Shaping a minibinder for the acetylase RimI

The binder covers a mixed surface of helices, strands and loops on RimI, the enzyme that acetylates ribosomal protein S18. Aromatic, aliphatic and charged side chains all lie within its reach.

Target sequence: MSVVIRPHGIDDVEAVAKVHVETWRETYRGLMPDELLDSPDMVENRRRMWTSLLTPENRRDYSSAIADQDGTVVGIALSGPSPGDERGSDRHLFVLYTYSAIHGSGVGQRLLDAVVNLEERTSLWVADPNPRARAFYRRNGFTCDGEVKTDEYDGVREVRMVRERPDASVH

Starting binder, a helical design of 82 residues: DEELEELIELIKRNPKLFRLIQQNYRVFGSDEVVEEVLRRLLRHVRRRARREGDDRIRLDEEDEKFVANLMYRMMGSPLGGV

Modelled complex:
């Protein structure tokens, strides 16, 4: 069984959107109200997002990857400019997910490496609690920086983790 | 509707918020999504105005963080499906 890591394309959008919604529901079940998780418009919103990411402008700024196992999307990743970053130098990992059946297979690592460059300061928000994900990010050089947020709309608590650039220790 | 127009005018005078809204539109390509972000921000600022006894809405630095956090959320947090 082989898994191919590659950028998403227009023919992948429907599958990626469904996986994105499924991973959201799987991860947030019990942490977010069911009526929000089960909203019927989530898939359509993700289809529009993943289509829009393919415009030339967005392709310059955003990096995507899918894990393709024998024609089936089994993982997704997305990185891009950190919202509100004035300097334009910070990256954010917006999406990283694999189905539980392939956890521990190395696919998550391959997806991360496909969308995140070690030379760029990168941040992410991870659900709290989520010890498996936090351990994964720690192994990859991310550390909690003390920032915490709770979303007013869905109630989910998240903590921020950051991986510094190799040269960040310079004054 | 009228309050939303007032909010839009306030945002136009806040360069950081304006850029965040533009970034949202670039990513989602959807007037409906932008409107949802604006309506959530409006509710947030109205709630603050009521707490402070103010009959006018206003924007501050916390609103920039509020919109940025909505964008992180709407684009999907990197969650531990690894």
């Amino acid at each position: 069984m082989s898994v191919v890591i590659r950028p998403h394309g227009i023919d992948d959008v429907e599958a990626v959107a469904k996986v994105h919604v499924e991973t959201w529901r799987e991860t947030y079940r019990g942490l977010m109200p069911d009526e929000l998780l089960d909203s019927p418009d989530m898939v359509e919103n993700r289809r529009r997002m993943w289509t829009s990411l393919l415009t030339p402008e967005n392709r310059r700024d955003y990096s995507s990857a899918i894990a393709d196992q024998d024609g089936t999307v089994v993982g997704i990743a997305l990185s891009g400019p950190s919202p509100g970053d004035e300097r334009g130098s910070d990256r954010h990992l917006f999406v990283l997910y694999t189905y539980s059946a392939i956890h521990g297979s190395g696919v998550g690592q391959r997806l991360l490496d496909a969308v995140v460059n070690l030379e760029e300061r990168t941040s992410l928000w991870v659900a709290d609690p989520n010890p498996r994900a936090r351990a994964f990010y720690r192994r990859n050089g991310f550390t909690c920086d003390g920032e915490v947020k709770t979303d007013e709309y869905d109630g989910v608590r998240e903590v921020r983790m950051v991986r510094e650039r190799p040269d960040a220790s310079v004054h | 509707d009228e309050e939303l127009e007032e909010l839009i005018e306030l945002i136009k005078r806040n360069p950081k918020l304006f850029r965040l809204i533009q970034q949202n539109y670039r990513v989602f390509g959807s007037d409906e999504v932008v409107e949802e972000v604006l309506r959530r921000l409006l509710r947030h600022v109205r709630r603050r105005a009521r707490r402070e006894g103010d009959d006018r809405i206003r924007l501050d630095e916390e609103d920039e963080k509020f919109v940025a956090n909505l964008m992180y959320r709407m684009m999907g947090s990197p969650l531990g499906g690894v």

All structures and binding effects here are computed predictions, not measurements. Each variant is made from, and compared with, the working design, meaning the best so far. Mutations always refer to the binder.

Q: Does L20H in helix 2, with F66R in helix 4, reduce binding to the target?

A: Yes, predicted binding falls sharply. Leu20 rests against the target's Pro83 and Gly84, whereas histidine only grazes Gly84. Phe66 hardly reaches the target, and arginine finds no lasting partner. Binder Met71 also leaves Pro83, so lost nonpolar contact with this loop is a plausible cause.

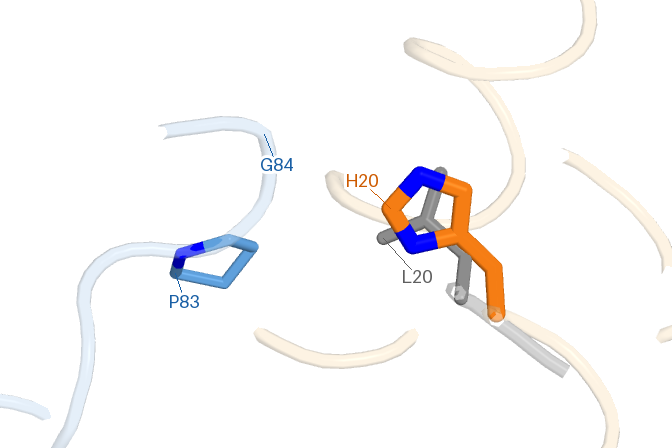
L20H beside target Pro83 and Gly84, with the old side chain gray, the new one orange and target residues blue. Here and below, any dashes link polar atoms that lie close in one sampled model; some don't hold up in repeat predictions, and the text doesn't count them.

Q: Would D31P in helix 3, with G76S in helix 4, tighten or loosen the grip?

A: Tighten it, the prediction says, and both mutations enter the working design. Gly76 only brushes the target, while Ser76 makes backbone hydrogen bonds with target His20 and Tyr97. The binder shifts, bringing its Pro78 against target Trp24. Position 31 has no steady contact either way, though proline might help by stiffening the start of its helix.

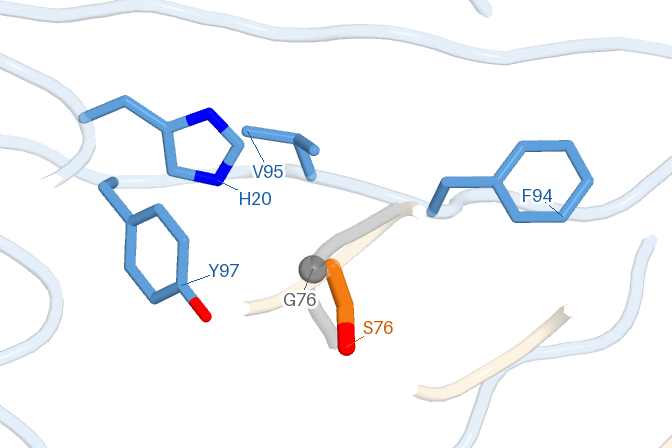
G76S near target His20, Phe94, Val95 and Tyr97.

Q: Does Y72R in helix 4, with L79Y in the tail loop, enhance binding?

A: Yes, modelled binding improves, and both are carried forward. Arg72 keeps tyrosine's contacts with target Pro83, His92 and Trp125, and adds packing with Phe94 and a salt bridge to Glu158. Its long stem and charged tip seem to suit rings bordered by an acid. Tyr79 settles against target Tyr153, which leucine scarcely reaches, so either mutation could be responsible.

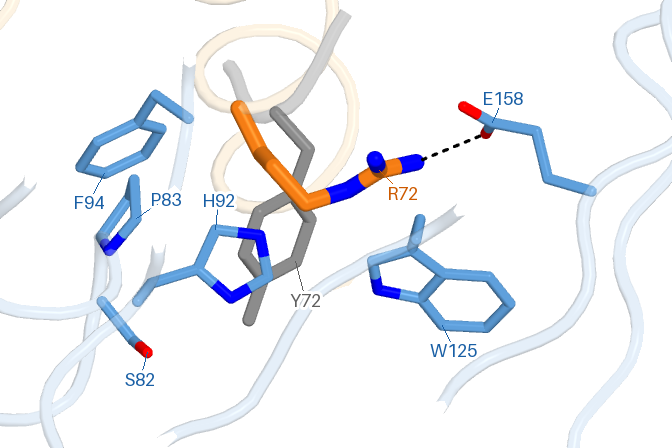
Y72R among target Pro83, His92, Phe94, Trp125 and Glu158.

Q: What happens to binding with N69T and M74E, both in helix 4?

A: It is predicted to go down. Thr69 retains the hydrogen bond to target Lys149, and Glu74 adds a salt bridge to target Arg46. However, binder Ser77 loses its hold on target Trp24, which may outweigh the new charge pair.

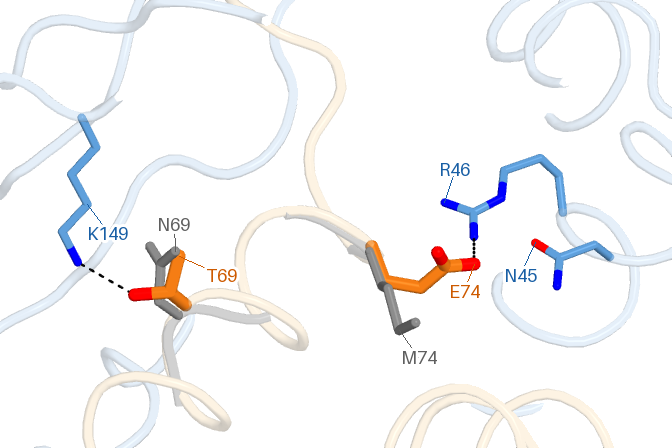
M74E and N69T with target Asn45, Arg46 and Lys149.

Q: Does Q23Y in helix 2, with S77E in the tail, reduce binding?

A: No, computed binding holds, and the working design stays. Tyr23 preserves the hydrogen bond to target Tyr62. Glu77 still lies against target Trp24 and now bonds to target Tyr28, but repulsion from the target's nearby Asp154 and Glu158 may cancel any gain.

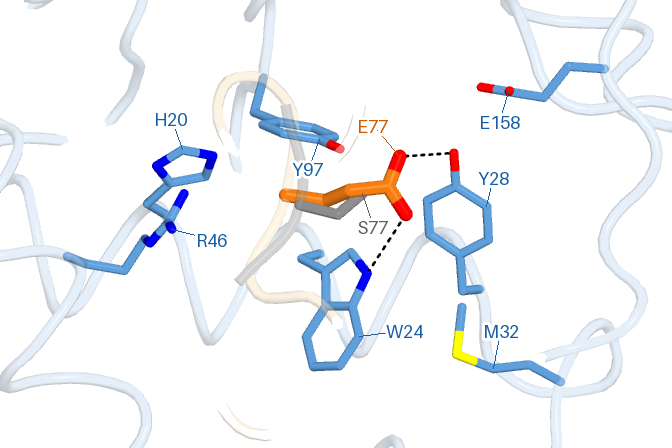
S77E near target Trp24, Tyr28 and Glu158.

Q: Would V27L in helix 2, with P78I in the tail, tighten or loosen the grip?

A: Loosen it, in the model. Leucine meets target Tyr62 just as valine does. Pro78 nestles among target Val21, Trp24, Met42 and Arg46, whereas isoleucine ends up at Trp125 and Val126 as the binder shifts. Proline's rigid ring may help keep the tail seated.

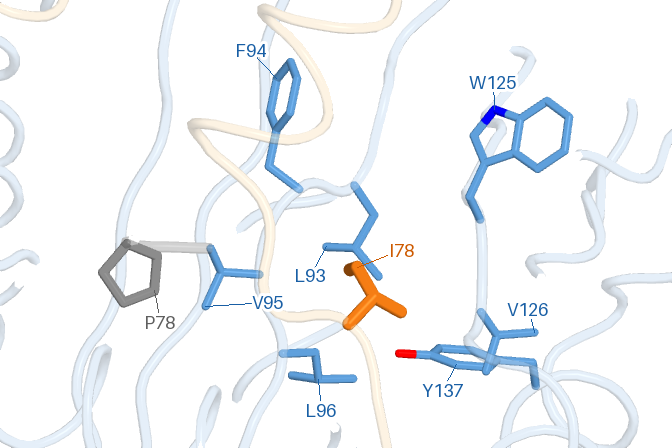
P78I near target Trp125 and Val126, with the old binder laid onto the new pose.

Q: Does F28Y in helix 2, together with S77T, enhance binding?

A: No, expected binding drops. Either ring at position 28 contacts target Met49, but Thr77 gives up serine's hydrogen bond and packing with target Trp24. Its branched side chain may fit poorly, although the added hydroxyl at 28 could also carry a cost.

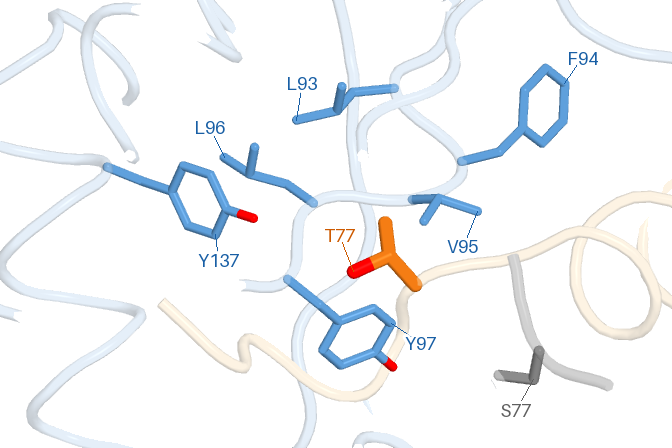
S77T near target Phe94, Leu96 and Tyr97, with the old binder overlaid on the new pose.

Q: What happens to binding with M71V and M75I in helix 4?

A: It likely stays put, by the prediction, and neither is kept. Val71 still touches target Pro83. Ile75 loses target Tyr62 but retains Phe94 and the backbone hydrogen bond with Arg46. Both positions appear to accept another nonpolar side chain.

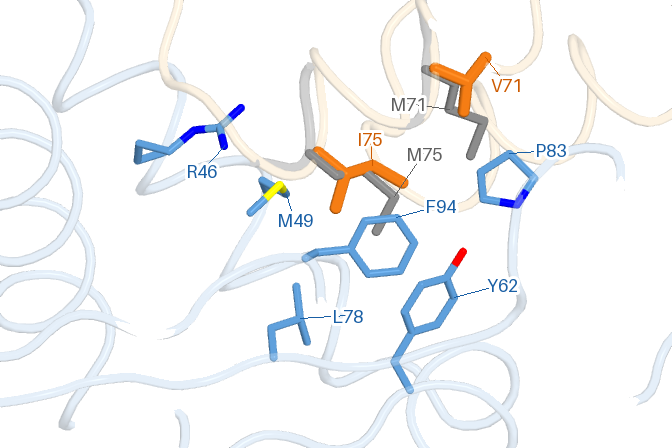
M75I and M71V with target Arg46, Tyr62, Pro83 and Phe94.

Q: Does V27L, paired with R40A in helix 3, reduce binding?

A: Yes, it is predicted to. Leu27 keeps target Tyr62 and gains a backbone hydrogen bond with Ser52. Alanine loses Arg40's contact with target Tyr153, and the salt bridge from binder Glu32 to target Arg48 disappears. Those losses may explain the decline, but leucine cannot be ruled out.

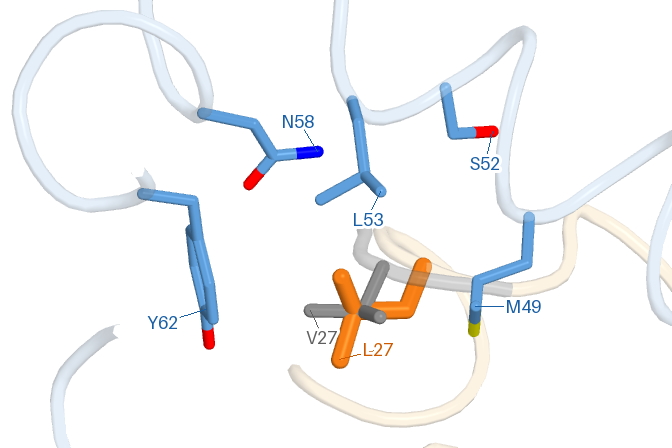
V27L among target Met49, Ser52, Leu53, Asn58 and Tyr62.

Q: Would V27R, with R73E in helix 4, tighten or loosen the grip?

A: Loosen it greatly, according to the computation. The binder cannot be placed reliably, so its new contacts are unknown. Arg73 normally pairs with target Asp151, Asp154 and Glu158, which would probably repel glutamate. Arg27 also puts a long, charged side chain where compact valine meets target Tyr62.

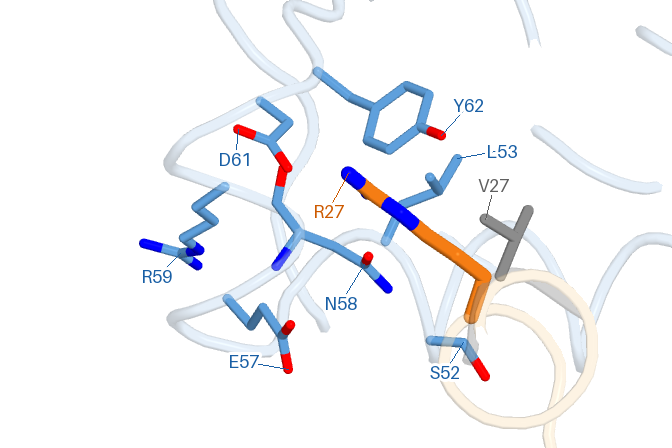
V27R near target Ser52, Glu57 and Tyr62, with the variant laid onto the earlier design's pose.

Q: Does the variant with V27H and S77Y enhance binding?

A: No, modelled binding weakens. His27 adds hydrogen bonds with target Ser52 and Tyr62, while Tyr77 lies against target Trp24, Tyr28 and Met32 and bonds to Tyr28 and Glu158. Yet binder Leu20 leaves target Pro83, and binder Gln23 loses its bond to Tyr62. Accommodating the larger rings may cost more elsewhere than it gains locally.

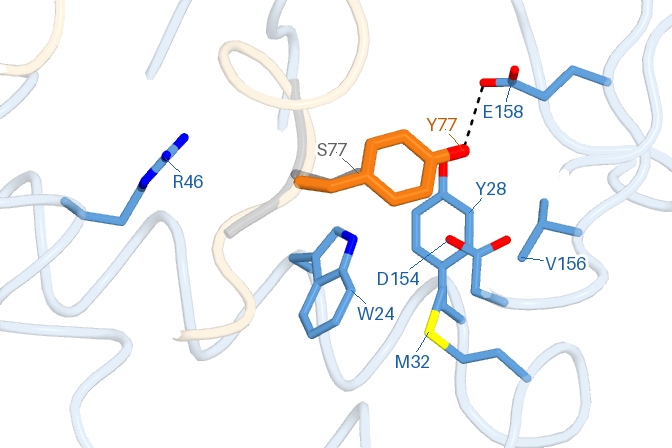
S77Y beside target Trp24, Tyr28, Met32 and Glu158.

Q: What happens to binding with R73K and the tail mutation G81A?

A: It is expected to stay level, so the working design stands. Lys73 keeps salt bridges to target Asp154 and Glu158 and still touches Asp151, suggesting that positive charge is the main need here. Alanine, like glycine, merely skims target Asn45.

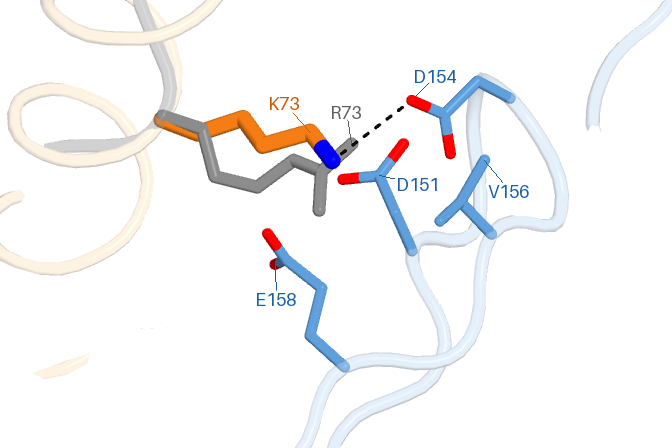
R73K with target Asp151, Asp154, Val156 and Glu158.

Q: Does restoring the starting residues through R72Y and S76G reduce binding?

A: Yes, predicted binding declines. Tyr72 keeps the packing but lacks the salt bridge to target Glu158. Gly76 loses hydrogen bonds with target His20 and the Phe94 backbone, and the binder shifts. Since its Pro31 and Tyr79 remain, Arg72, Ser76 or both appear to contribute in their own right.

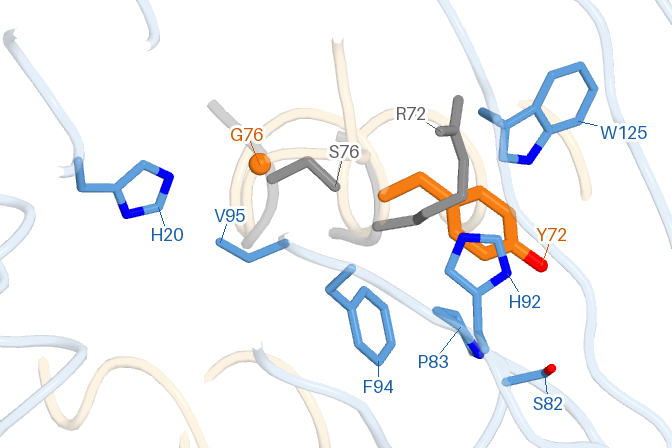
R72Y and S76G among target His20, Pro83, His92, Phe94 and Trp125.

Q: Would N69D with G81I tighten or loosen the grip?

A: Likely neither, in the model, and they are not adopted. Asp69 trades a hydrogen bond for a salt bridge with target Lys149, but that lysine now sits near the binder's positive Arg72, perhaps offsetting the benefit. Ile81, despite its bulk, hardly meets target Asn45.

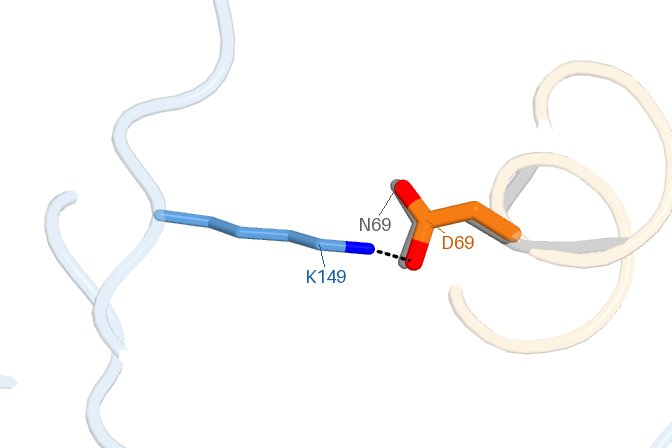
N69D beside target Lys149.

Q: Does the variant with N69Y and P78D enhance binding?

A: No, computed binding falls steeply. Tyr69 touches target Lys149 and bonds to Asp151. Asp78 abandons proline's site, bonding with target Thr27 and Tyr28 close to the negative Glu158. The binder shifts, and its Leu20, Met71 and Arg72 all leave target Pro83. Unseating the tail may disturb the wider interface.

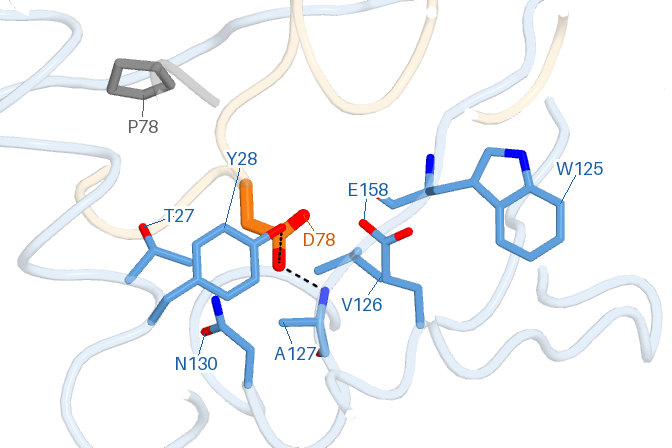
P78D near target Thr27, Tyr28 and Glu158, with the old binder superimposed on the new pose.

Q: What happens to binding with R72F and P78W?

A: It goes down in the prediction. Phe72 keeps target Pro83, His92 and Trp125 but loses Phe94 and the Glu158 salt bridge. Trp78 lies against target Ser39, Met42 and Asn45, losing Val21 and Trp24. Aromatic bulk seems a poor substitute for arginine's charge, proline's compact shape, or both.

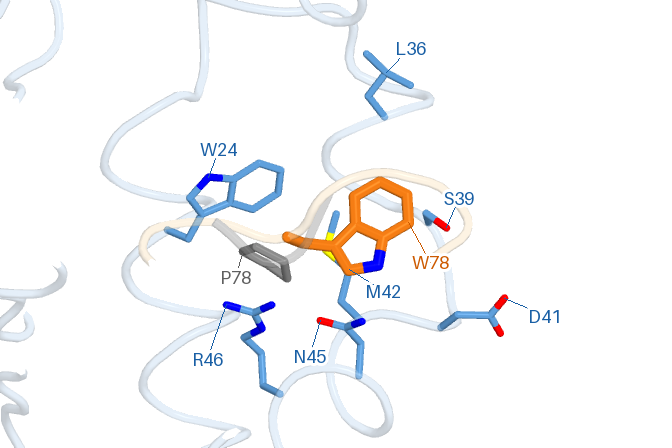
P78W with target Trp24, Ser39, Met42 and Asn45.

Q: Does S30D in the loop after helix 2, with V82Y at the tail's tip, reduce binding?

A: No, predicted binding holds, and the working design is unchanged. Asp30 gains a salt bridge to target Arg48 as binder Glu32 loses its own, which looks like an even exchange. Tyr82 reaches target Tyr153, with no evident net benefit.

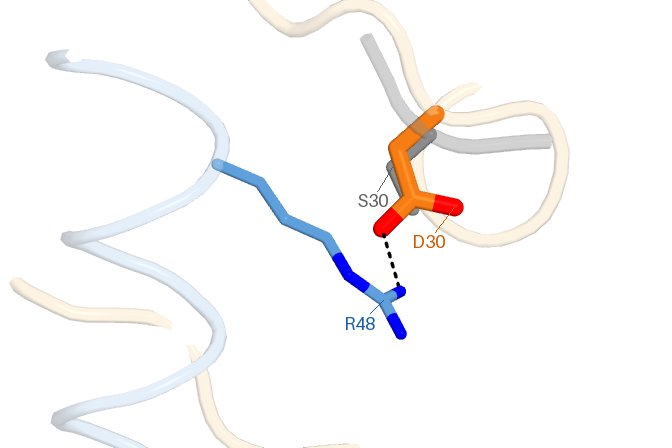
S30D beside target Arg48.

Q: Would M75P with Y79F tighten or loosen the grip?

A: Loosen it markedly, as modelled. Pro75 keeps target Phe94 but exchanges Tyr62 and Arg46 for Met49 and His20, while Phe79 loses target Tyr153. The binder shifts and sheds contacts with target Pro83, Glu86 and Lys149. Proline lacks a backbone amide hydrogen and may distort helix 4, though the missing hydroxyl at 79 could also matter.

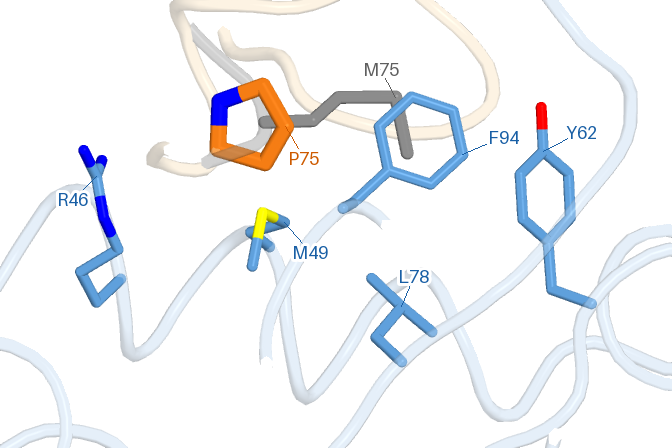
M75P among target Arg46, Met49, Tyr62 and Phe94.

The best design overall carries D31P, Y72R, G76S and L79Y. It is predicted to bind far better than the start, with a confidently modelled interface.

Final sequence: DEELEELIELIKRNPKLFRLIQQNYRVFGSPEVVEEVLRRLLRHVRRRARREGDDRIRLDEEDEKFVANLMRRMMSSPYGGV

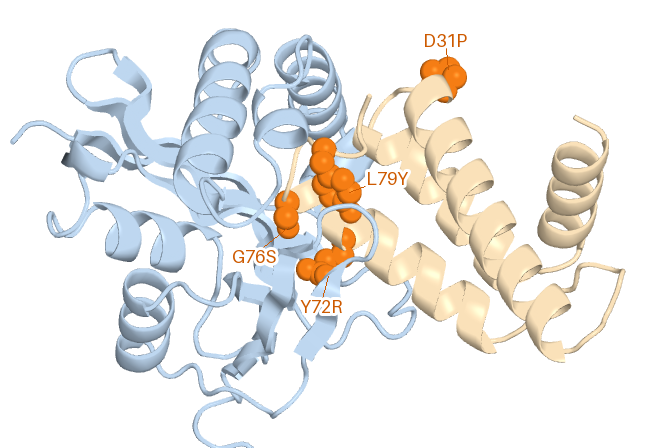
The whole final complex, with the target pale blue, the binder pale orange and side chains that differ from the start as orange spheres.

What RimI wants must be inferred with care, because the mutations come in pairs. The predictions favor an interface carried by the binder's helix 4 and tail. They favor arginine at 72, lying along the target's rings to reach Glu158, and arginine or lysine at 73, facing the acidic patch around target Asp154. Positions 71 and 75 suit nonpolar side chains. Ser76 supplies hydrogen bonds, Ser77 and Pro78 sit against target Trp24, and Tyr79 meets target Tyr153. In support, the predictions favor Leu20 against target Pro83, compact Val27 against target Tyr62, and Arg40 against target Tyr153.

They argue against an acid at 73 or 74, proline at 75, larger residues at 27 and replacement of Pro78. They also give little reason to chase an extra salt bridge or hydrogen bond if it crowds like charges together or dislodges the binder from target Trp24 or Pro83.